Substitutions in a nanobody modelled against a Desulfovibrionaceae cupin domain-containing protein

The starting design was a 118-residue nanobody (VHH), modelled with all three CDR loops against a cupin domain-containing protein from Desulfovibrionaceae. All structures and outcomes described here were computed, and none was measured. Residues are numbered sequentially along each chain, not by an antibody scheme.

Target sequence: MAGQQDQSPHYAIAGRQSIVETPDVRVTLMTLAPGEATPWHSHSAITDTAFRLDGEVEVQAREPEEAIRLLPGEPCRMEPGRAHRVVNAGQTHCRFLLVQGVGPYDFLKV

Starting design: QVQLVETGGGLVQPGGSLKLSCAASGSVSRLAYMGWYRQAPGKQRELVATMDVLFGTYSEDSVKGRFTISRDNAKNTVYLQMNSLKPEDTAVYYCNADLGKVNSPDYWGQGTQVTVSS

The predicted pose of the binder on its target:
Amino acid sequence: MAGQQDQSPHYAIAGRQSIVETPDVRVTLMTLAPGEATPWHSHSAITDTAFRLDGEVEVQAREPEEAIRLLPGEPCRMEPGRAHRVVNAGQTHCRFLLVQGVGPYDFLKV
Amino acid sequence: QVQLVETGGGLVQPGGSLKLSCAASGSVSRLAYMGWYRQAPGKQRELVATMDVLFGTYSEDSVKGRFTISRDNAKNTVYLQMNSLKPEDTAVYYCNADLGKVNSPDYWGQGTQVTVSS
């Protein structure tokens, strides 16, 4: 009867697993649930390189506007300064490997 | 549908400390990202520090070593511990949050004033 709905955050399926982390290179396995996306963001010095592992992964970018559906084995690169996000484009969880480098890391939400 | 409320601002002398809090409320199902921005008079809003469930933490160079961002996931609250404050840190500090969902906007608080004066 409590009449209350549990309003707890539901992050159980979004995840990250660090594989390599050095001052100038990060390699991370990332998981997104259906309907999830990273924030729109950019980096001042490093390049994001994404590889699809499973599920449907789409990288969206601005200036110019692009939507790139990732293919297995093919890198998708976002150069420094370019705003982008990663979106789960499917109905199941997706996973992608994110290689970030080489250089000092920042995260500039846009 | 999500409301962010900043607290903890005030007047402090140079070298002092403040701890800001930003609590998220409303129909909150997930907060993937929470962060702090600031805007000084006559200047554009600038990033200070962020936390993201996928990307971890980041702080701008001007505050690195002095400000520490932290988060209480159970309370949907992010904190900014501000030490060794300088007059240049005077600004309105805003909280920003993102649900990590493709069709959801990000959200902004109303801001809390921090004034550092000798």

In CDR1, R30 and L31 met target Y11, R30 formed a salt bridge with target E36, and Y33 lay against target P39, F107 and K109. In CDR2, L54 and F55 rested on a largely nonpolar patch around target M30. CDR3 ran along the target's G35–A37 loop, held by backbone hydrogen bonds from G100 and V102, while binder D98 and D106 paired with target K109. Each candidate was made from the working design, the best so far, and compared with it.

The first candidate, V53F+G56F+K101R, was predicted to weaken binding greatly. V53 and G56 had only grazed target R16, and K101 the target's G35–A37 loop. With all three enlarged, no reliable pose emerged. Crowding is plausible, but no single substitution could be blamed, and the starting design was retained.

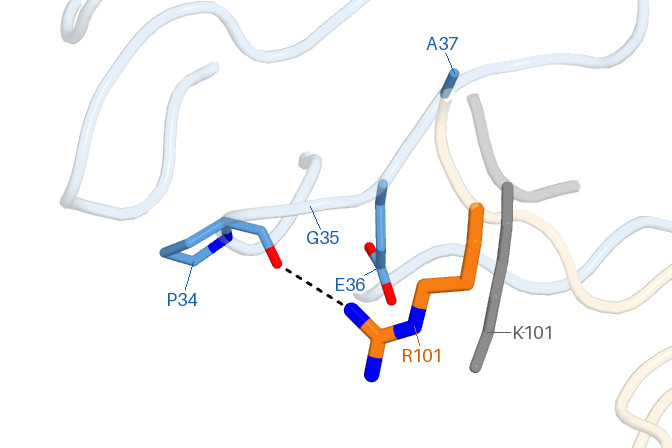
K101R beside target P34, G35, E36 and A37, with the old side chain gray, the new one orange and target residues blue. The close-ups each come from a single predicted structure, whose polar contacts are dashed; the text counts only contacts that most of the models share.

R30S+L31F+V102I left predicted affinity essentially unchanged. The short serine gave up the arginine's contacts with target Y11 and E36, position 31 lost its backbone hydrogen bond to Y11, and binder F55 let go of target R26, T38 and H41. I102 kept the valine's backbone bonds and also reached target V87. Gains and losses may have cancelled, and the candidate was not adopted.

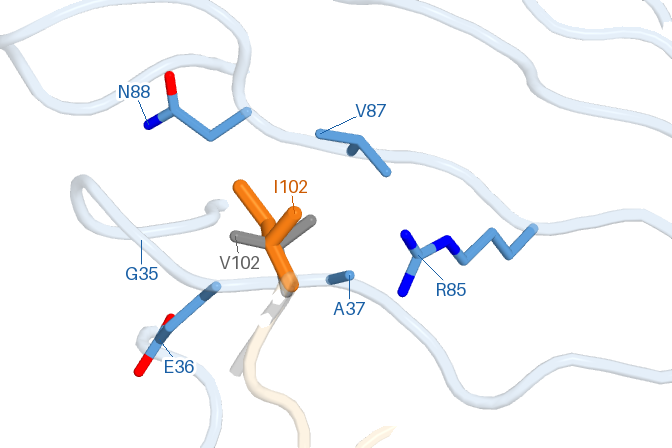
V102I with target G35, E36, A37, R85 and V87.

With L54Q alone, predicted binding was much weaker. The leucine had packed against target G15 and M30, with its backbone hydrogen-bonded to R16, whereas the glutamine variant could not be placed with confidence. An amide probably substitutes poorly for a hydrocarbon beside methionine, since burying it costs hydrogen bonds to water. L54 was kept.

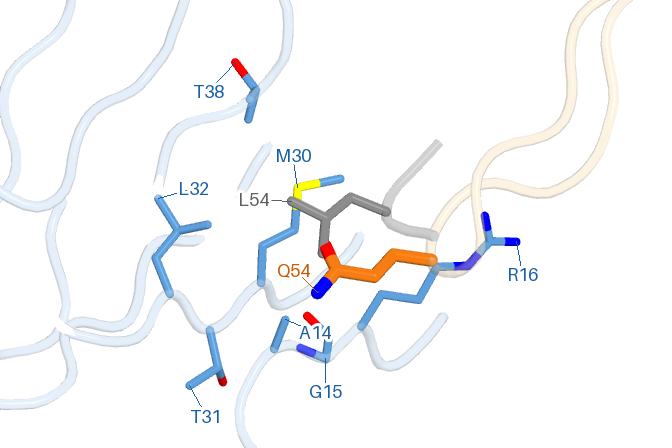
L54Q, laid onto the earlier pose, near target G15, R16 and M30.

R30S+M34V+V102I was predicted to strengthen binding. Position 30 again lost target Y11 and E36, and position 34 had no consistent target contact as either methionine or valine. I102 preserved the backbone bonds to target G35 and R85 and extended its packing to E36 and V87. The extra methyl group may have helped, as may an indirect effect of V34, but neither was isolated. This candidate became the working design.

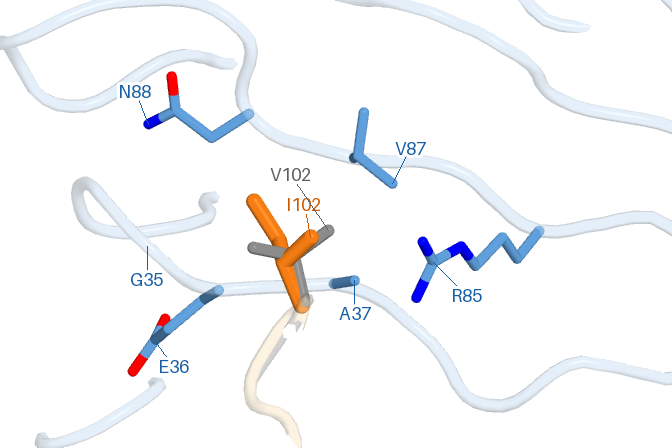
V102I against target G35, E36, R85 and V87.

Predicted affinity decreased sharply with K101R, which was discarded. The lysine had brushed target G35, E36 and A37, and the arginine just as lightly brushed P34, G35 and E36. The charge was conserved, and so small a change in contacts does not explain the loss.

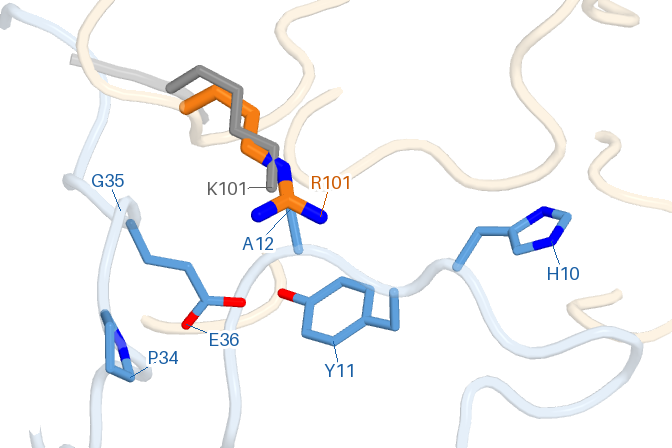
K101R near target P34, G35 and E36.

G56F was expected to hurt badly. The glycine had made only glancing contact with target R16, and the phenylalanine variant found no convincing pose. The contacts did not reveal why this ring was unsuitable, and the working design was unchanged.

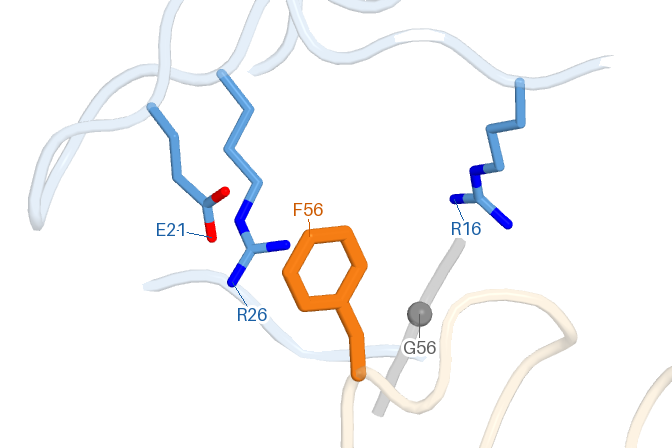
G56F with target R16, E21 and R26.

For D52N+I102M, predicted binding was far weaker. D52 had lain at the edge of target P39, while I102 had anchored CDR3 at target G35, R85 and V87. The variant lacked a dependable pose and was dropped. Either the lost charge or the exchange of a β-branched side chain, which favors an extended backbone, for a flexible one could have been responsible.

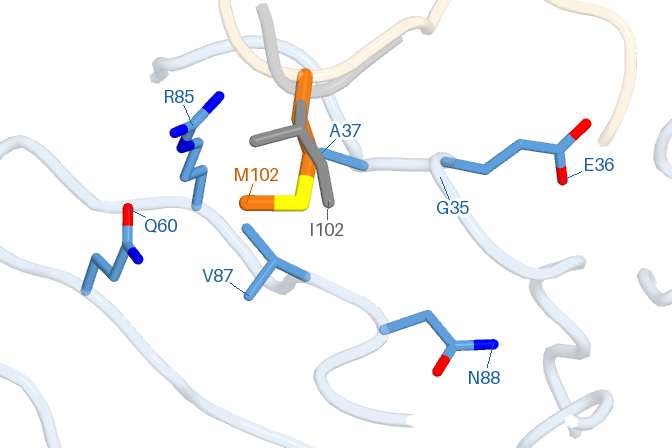
I102M, laid onto the earlier pose, near target G35, E36, R85 and V87.

N96F was predicted to weaken binding severely and was set aside. N96, hydrogen-bonded to target K109 in the starting design, now touched it only lightly. With phenylalanine, the complex could not be modelled confidently. A bulky nonpolar ring may have disturbed the polar surroundings of that lysine.

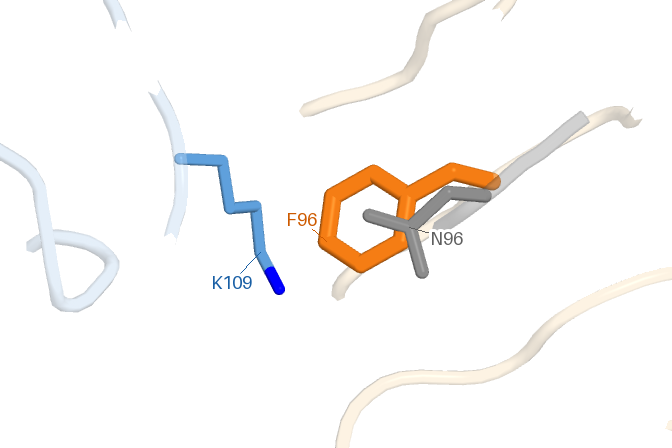
N96F, laid onto the earlier pose, beside target K109.

G56Y+D98W+I102L brought a large decrease in predicted affinity. G56 had contributed little contact, but D98 had packed on target P39 and formed a salt bridge with K109, and I102 had reached target V87. No reliable pose remained. Tryptophan cannot make that salt bridge, which suggests one cause among three simultaneous changes. None was kept.

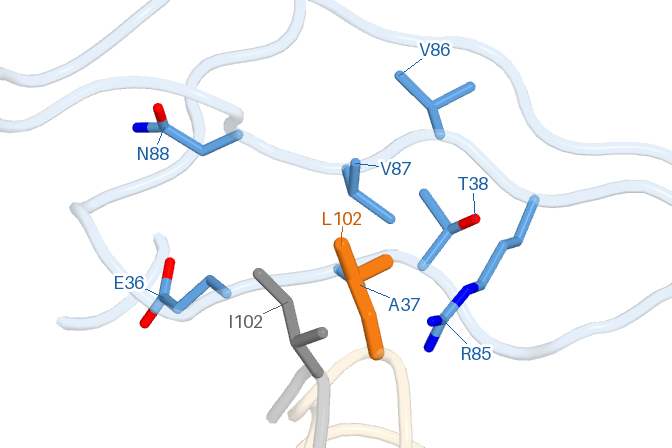
I102L, laid onto the earlier pose, near target E36, A37, R85 and V87.

Predicted binding was stronger with L31F+G56W. L31 had no stable contact by then, and F31 merely grazed target A12. W56, in contrast, packed on target R26, Y105 and D106, where glycine had offered no side chain. The pose shifted: binder A32 met target P39, and binder D52 hydrogen-bonded to target Y105 and packed on F107, while binder F55 lost target R26, M30 and T38. The broad indole may have supported this arrangement, but phenylalanine there had fared poorly, so aromaticity alone is no explanation, and F31 may have contributed. Both substitutions were carried forward.

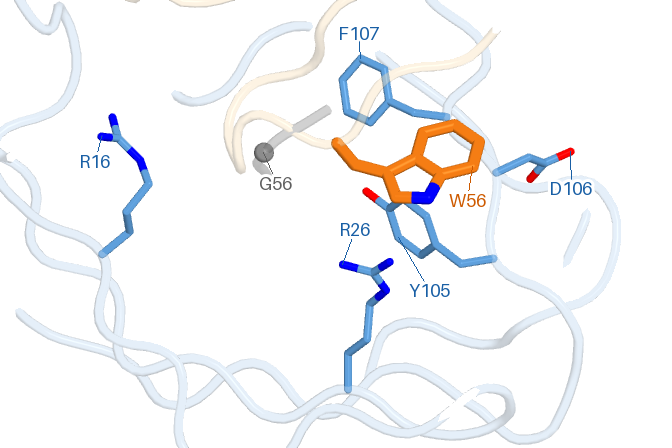
G56W with target R16, R26, Y105, D106 and F107.

F31Y+L54N+F55M was expected to hurt considerably. F31 had been marginal to the interface, but L54 had packed on target R16 and M30, and F55 on R16. The variant yielded no trustworthy pose and was not taken up. The result resembled that of L54Q, consistent with an amide being unsuitable at position 54, though the other changes may also have mattered.

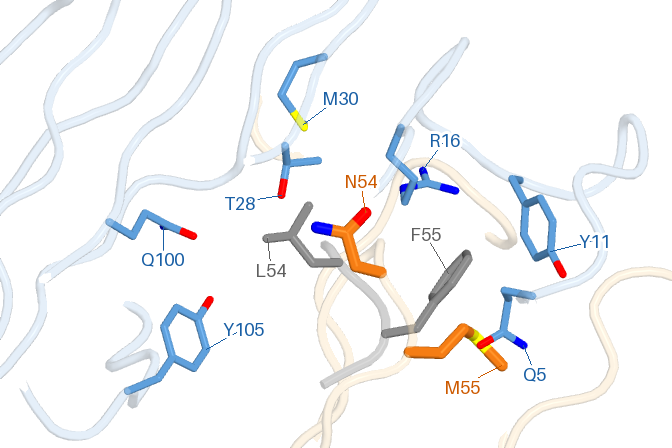
L54N and F55M, laid onto the earlier pose, near target Y11, R16, T28 and M30.

With G100L, predicted affinity decreased steeply. The glycine had formed a backbone-to-backbone hydrogen bond with target A37, and the leucine variant could not be positioned reliably. So close an approach of two main chains probably leaves little room for a side chain, and the loop may also need glycine's flexibility. G100 stayed.

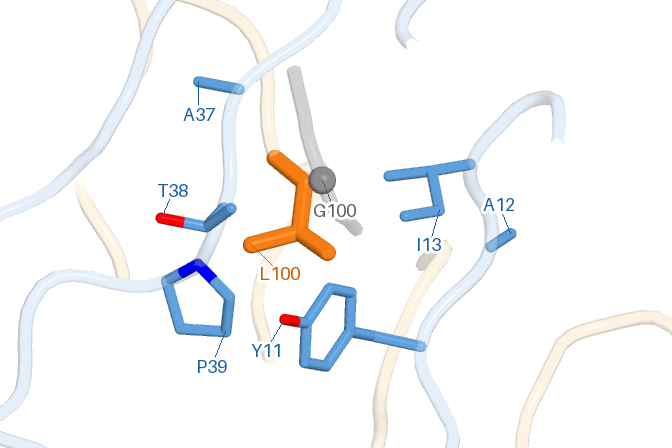
G100L near target A37, T38 and P39.

Y33I+L99S was predicted to weaken binding substantially. Y33 had spanned target P39, F107 and K109, whereas L99 had scarcely reached target A12. The candidate had no credible pose and was dropped. Loss of the ring seems the likelier cause, although L99 might have supported the shape of CDR3.

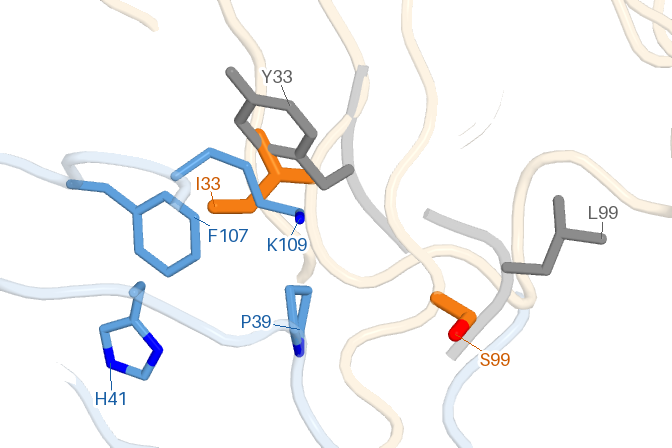
Y33I and L99S, laid onto the earlier pose, with target P39, H41, F107 and K109.

S30R+W56G, which restored two starting residues, made predicted binding much weaker. S30 had by now settled against target Y11 and A12, and W56 against target R26, Y105 and D106. Without them, no pose was well supported. Residues compatible with the original pose apparently did not suit the altered design, through lost indole packing, crowding by arginine, or both. S30 and W56 were retained.

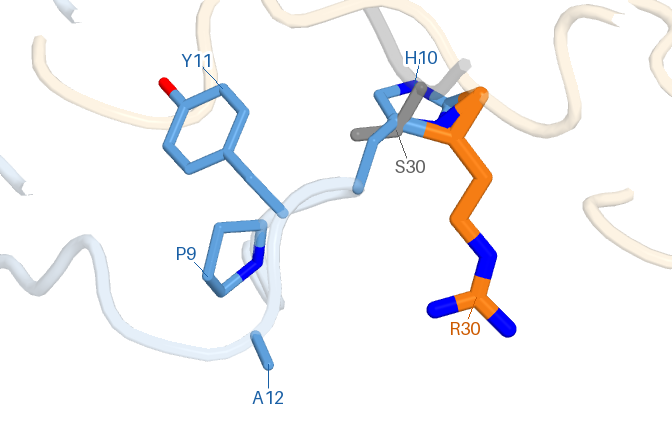
S30R beside target P9, H10, Y11 and A12.

A large decrease in predicted affinity followed S30K+L54R+D98T. These substitutions replaced the serine against target Y11 and A12, the leucine against R16 and M30, and the aspartate paired with K109, leaving no dependable pose. Each made the binder more positive, which could be unfavorable near target R16 and K109, but their effects were not separated. The working design stood.

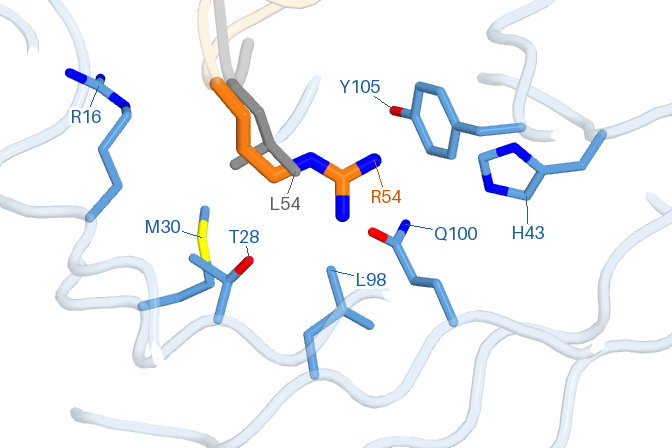
L54R, laid onto the earlier pose, near target R16, T28, M30 and L98.

Y33L was expected to hurt greatly and was rejected. The tyrosine's packing on target P39, F107 and K109 gave way to an uncertain pose. Together with the isoleucine candidate, this suggests that hydrophobicity is not enough here. A flat ring can lie against proline and along a lysine side chain in a way that branched aliphatic groups cannot.

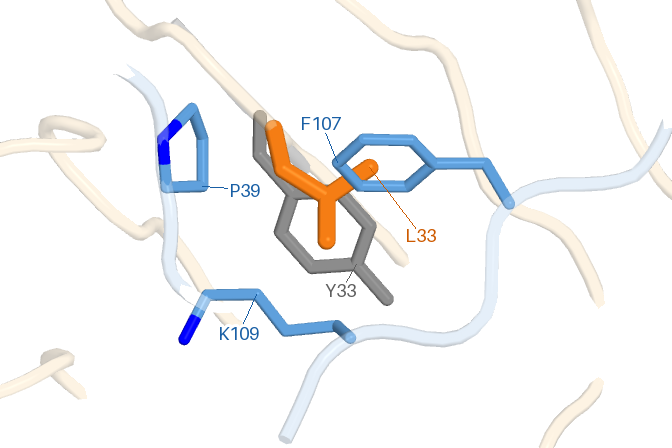
Y33L, laid onto the earlier pose, with target P39, F107 and K109.

Predicted affinity increased with V53F. In the shifted pose, the valine had packed on target I13 and P39. The phenylalanine kept the backbone hydrogen bond to target R16 and the P39 contact, gave up I13, and reached M30, T38, H41 and F107. It thus appeared to fill much of the hollow that binder F55 had occupied at the start. The same substitution had been part of the first candidate, but in a different background and with two partners that each hurt the prediction alone. F53 joined the working design.

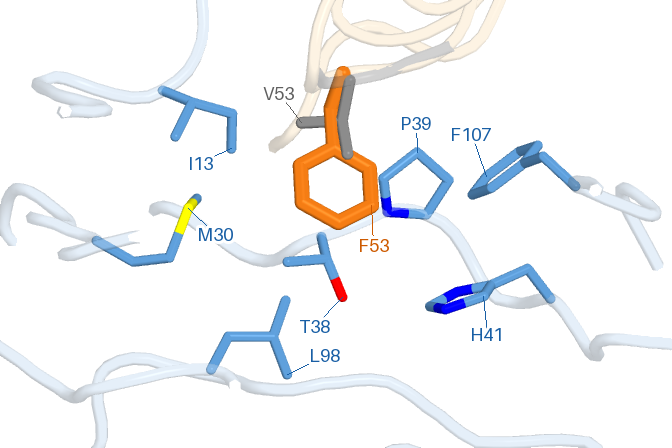
V53F among target M30, T38, P39, H41 and F107.

L54Y was predicted to weaken binding markedly. The leucine had packed on target R16 and M30, while the tyrosine packed on M30, T38, L98, Q100 and F107. The pose shifted, with binder F53 meeting target I13 and L32 and binder D52 packing on target Y105. Binder A32 lost target P39, however, and W56 lost target D106 and F107. The larger ring may have competed with F53 for the same hollow at its neighbors' expense, and L54 was kept.

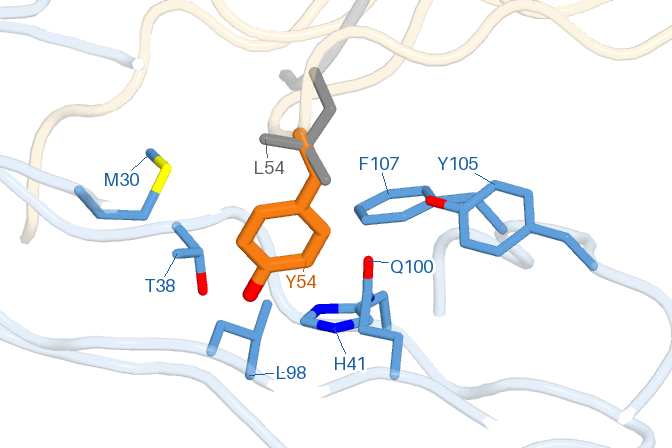
L54Y among target M30, T38, L98, Q100 and F107.

The best design overall carried R30S+L31F+M34V+V53F+G56W+V102I. Its modelled interface was confident, and its predicted binding was far stronger than that of the starting design.

Final design: QVQLVETGGGLVQPGGSLKLSCAASGSVSSFAYVGWYRQAPGKQRELVATMDFLFWTYSEDSVKGRFTISRDNAKNTVYLQMNSLKPEDTAVYYCNADLGKINSPDYWGQGTQVTVSS

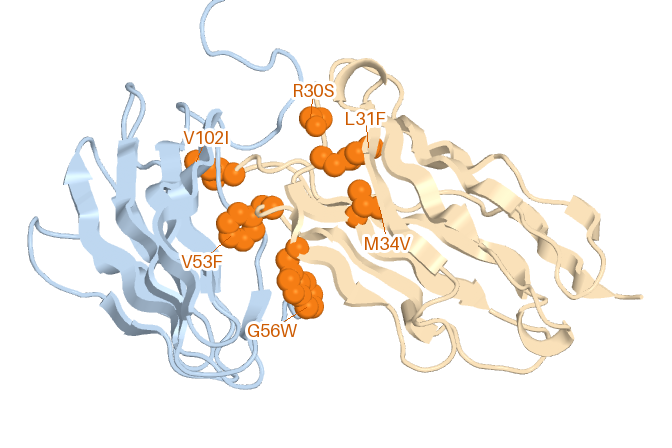
The final complex, with the target pale blue, the binder pale orange and side chains that differ from the start as orange spheres.

For this target, the predictions favor a nonpolar center built from CDR2: phenylalanine at binder position 53 in the hollow lined by target M30, T38, P39, H41 and F107, leucine at 54 against target R16 and M30, and tryptophan at 56 against target Y105, D106 and F107. Binder Y33 supplies a ring over target P39, F107 and K109. Around these, the favored model has binder D52 hydrogen-bonded to target Y105, binder D98 and D106 paired with target K109, and a small serine at 30, with F55, R71 and N73, around target Y11. CDR3 appears to need glycine at 100 and a β-branched residue at 102 for its backbone pairing with target A37 and G35.

The predictions disfavor amides or tyrosine at binder position 54, aliphatic replacements for Y33, bulk at 96 or 100, arginine at 101 and phenylalanine at 56. Removing the acids at 52 or 98 also looked unfavorable, though this was tried only alongside other substitutions. Added bulk was favored only at particular positions, and its value appeared to depend on the pose set by the rest of the binder.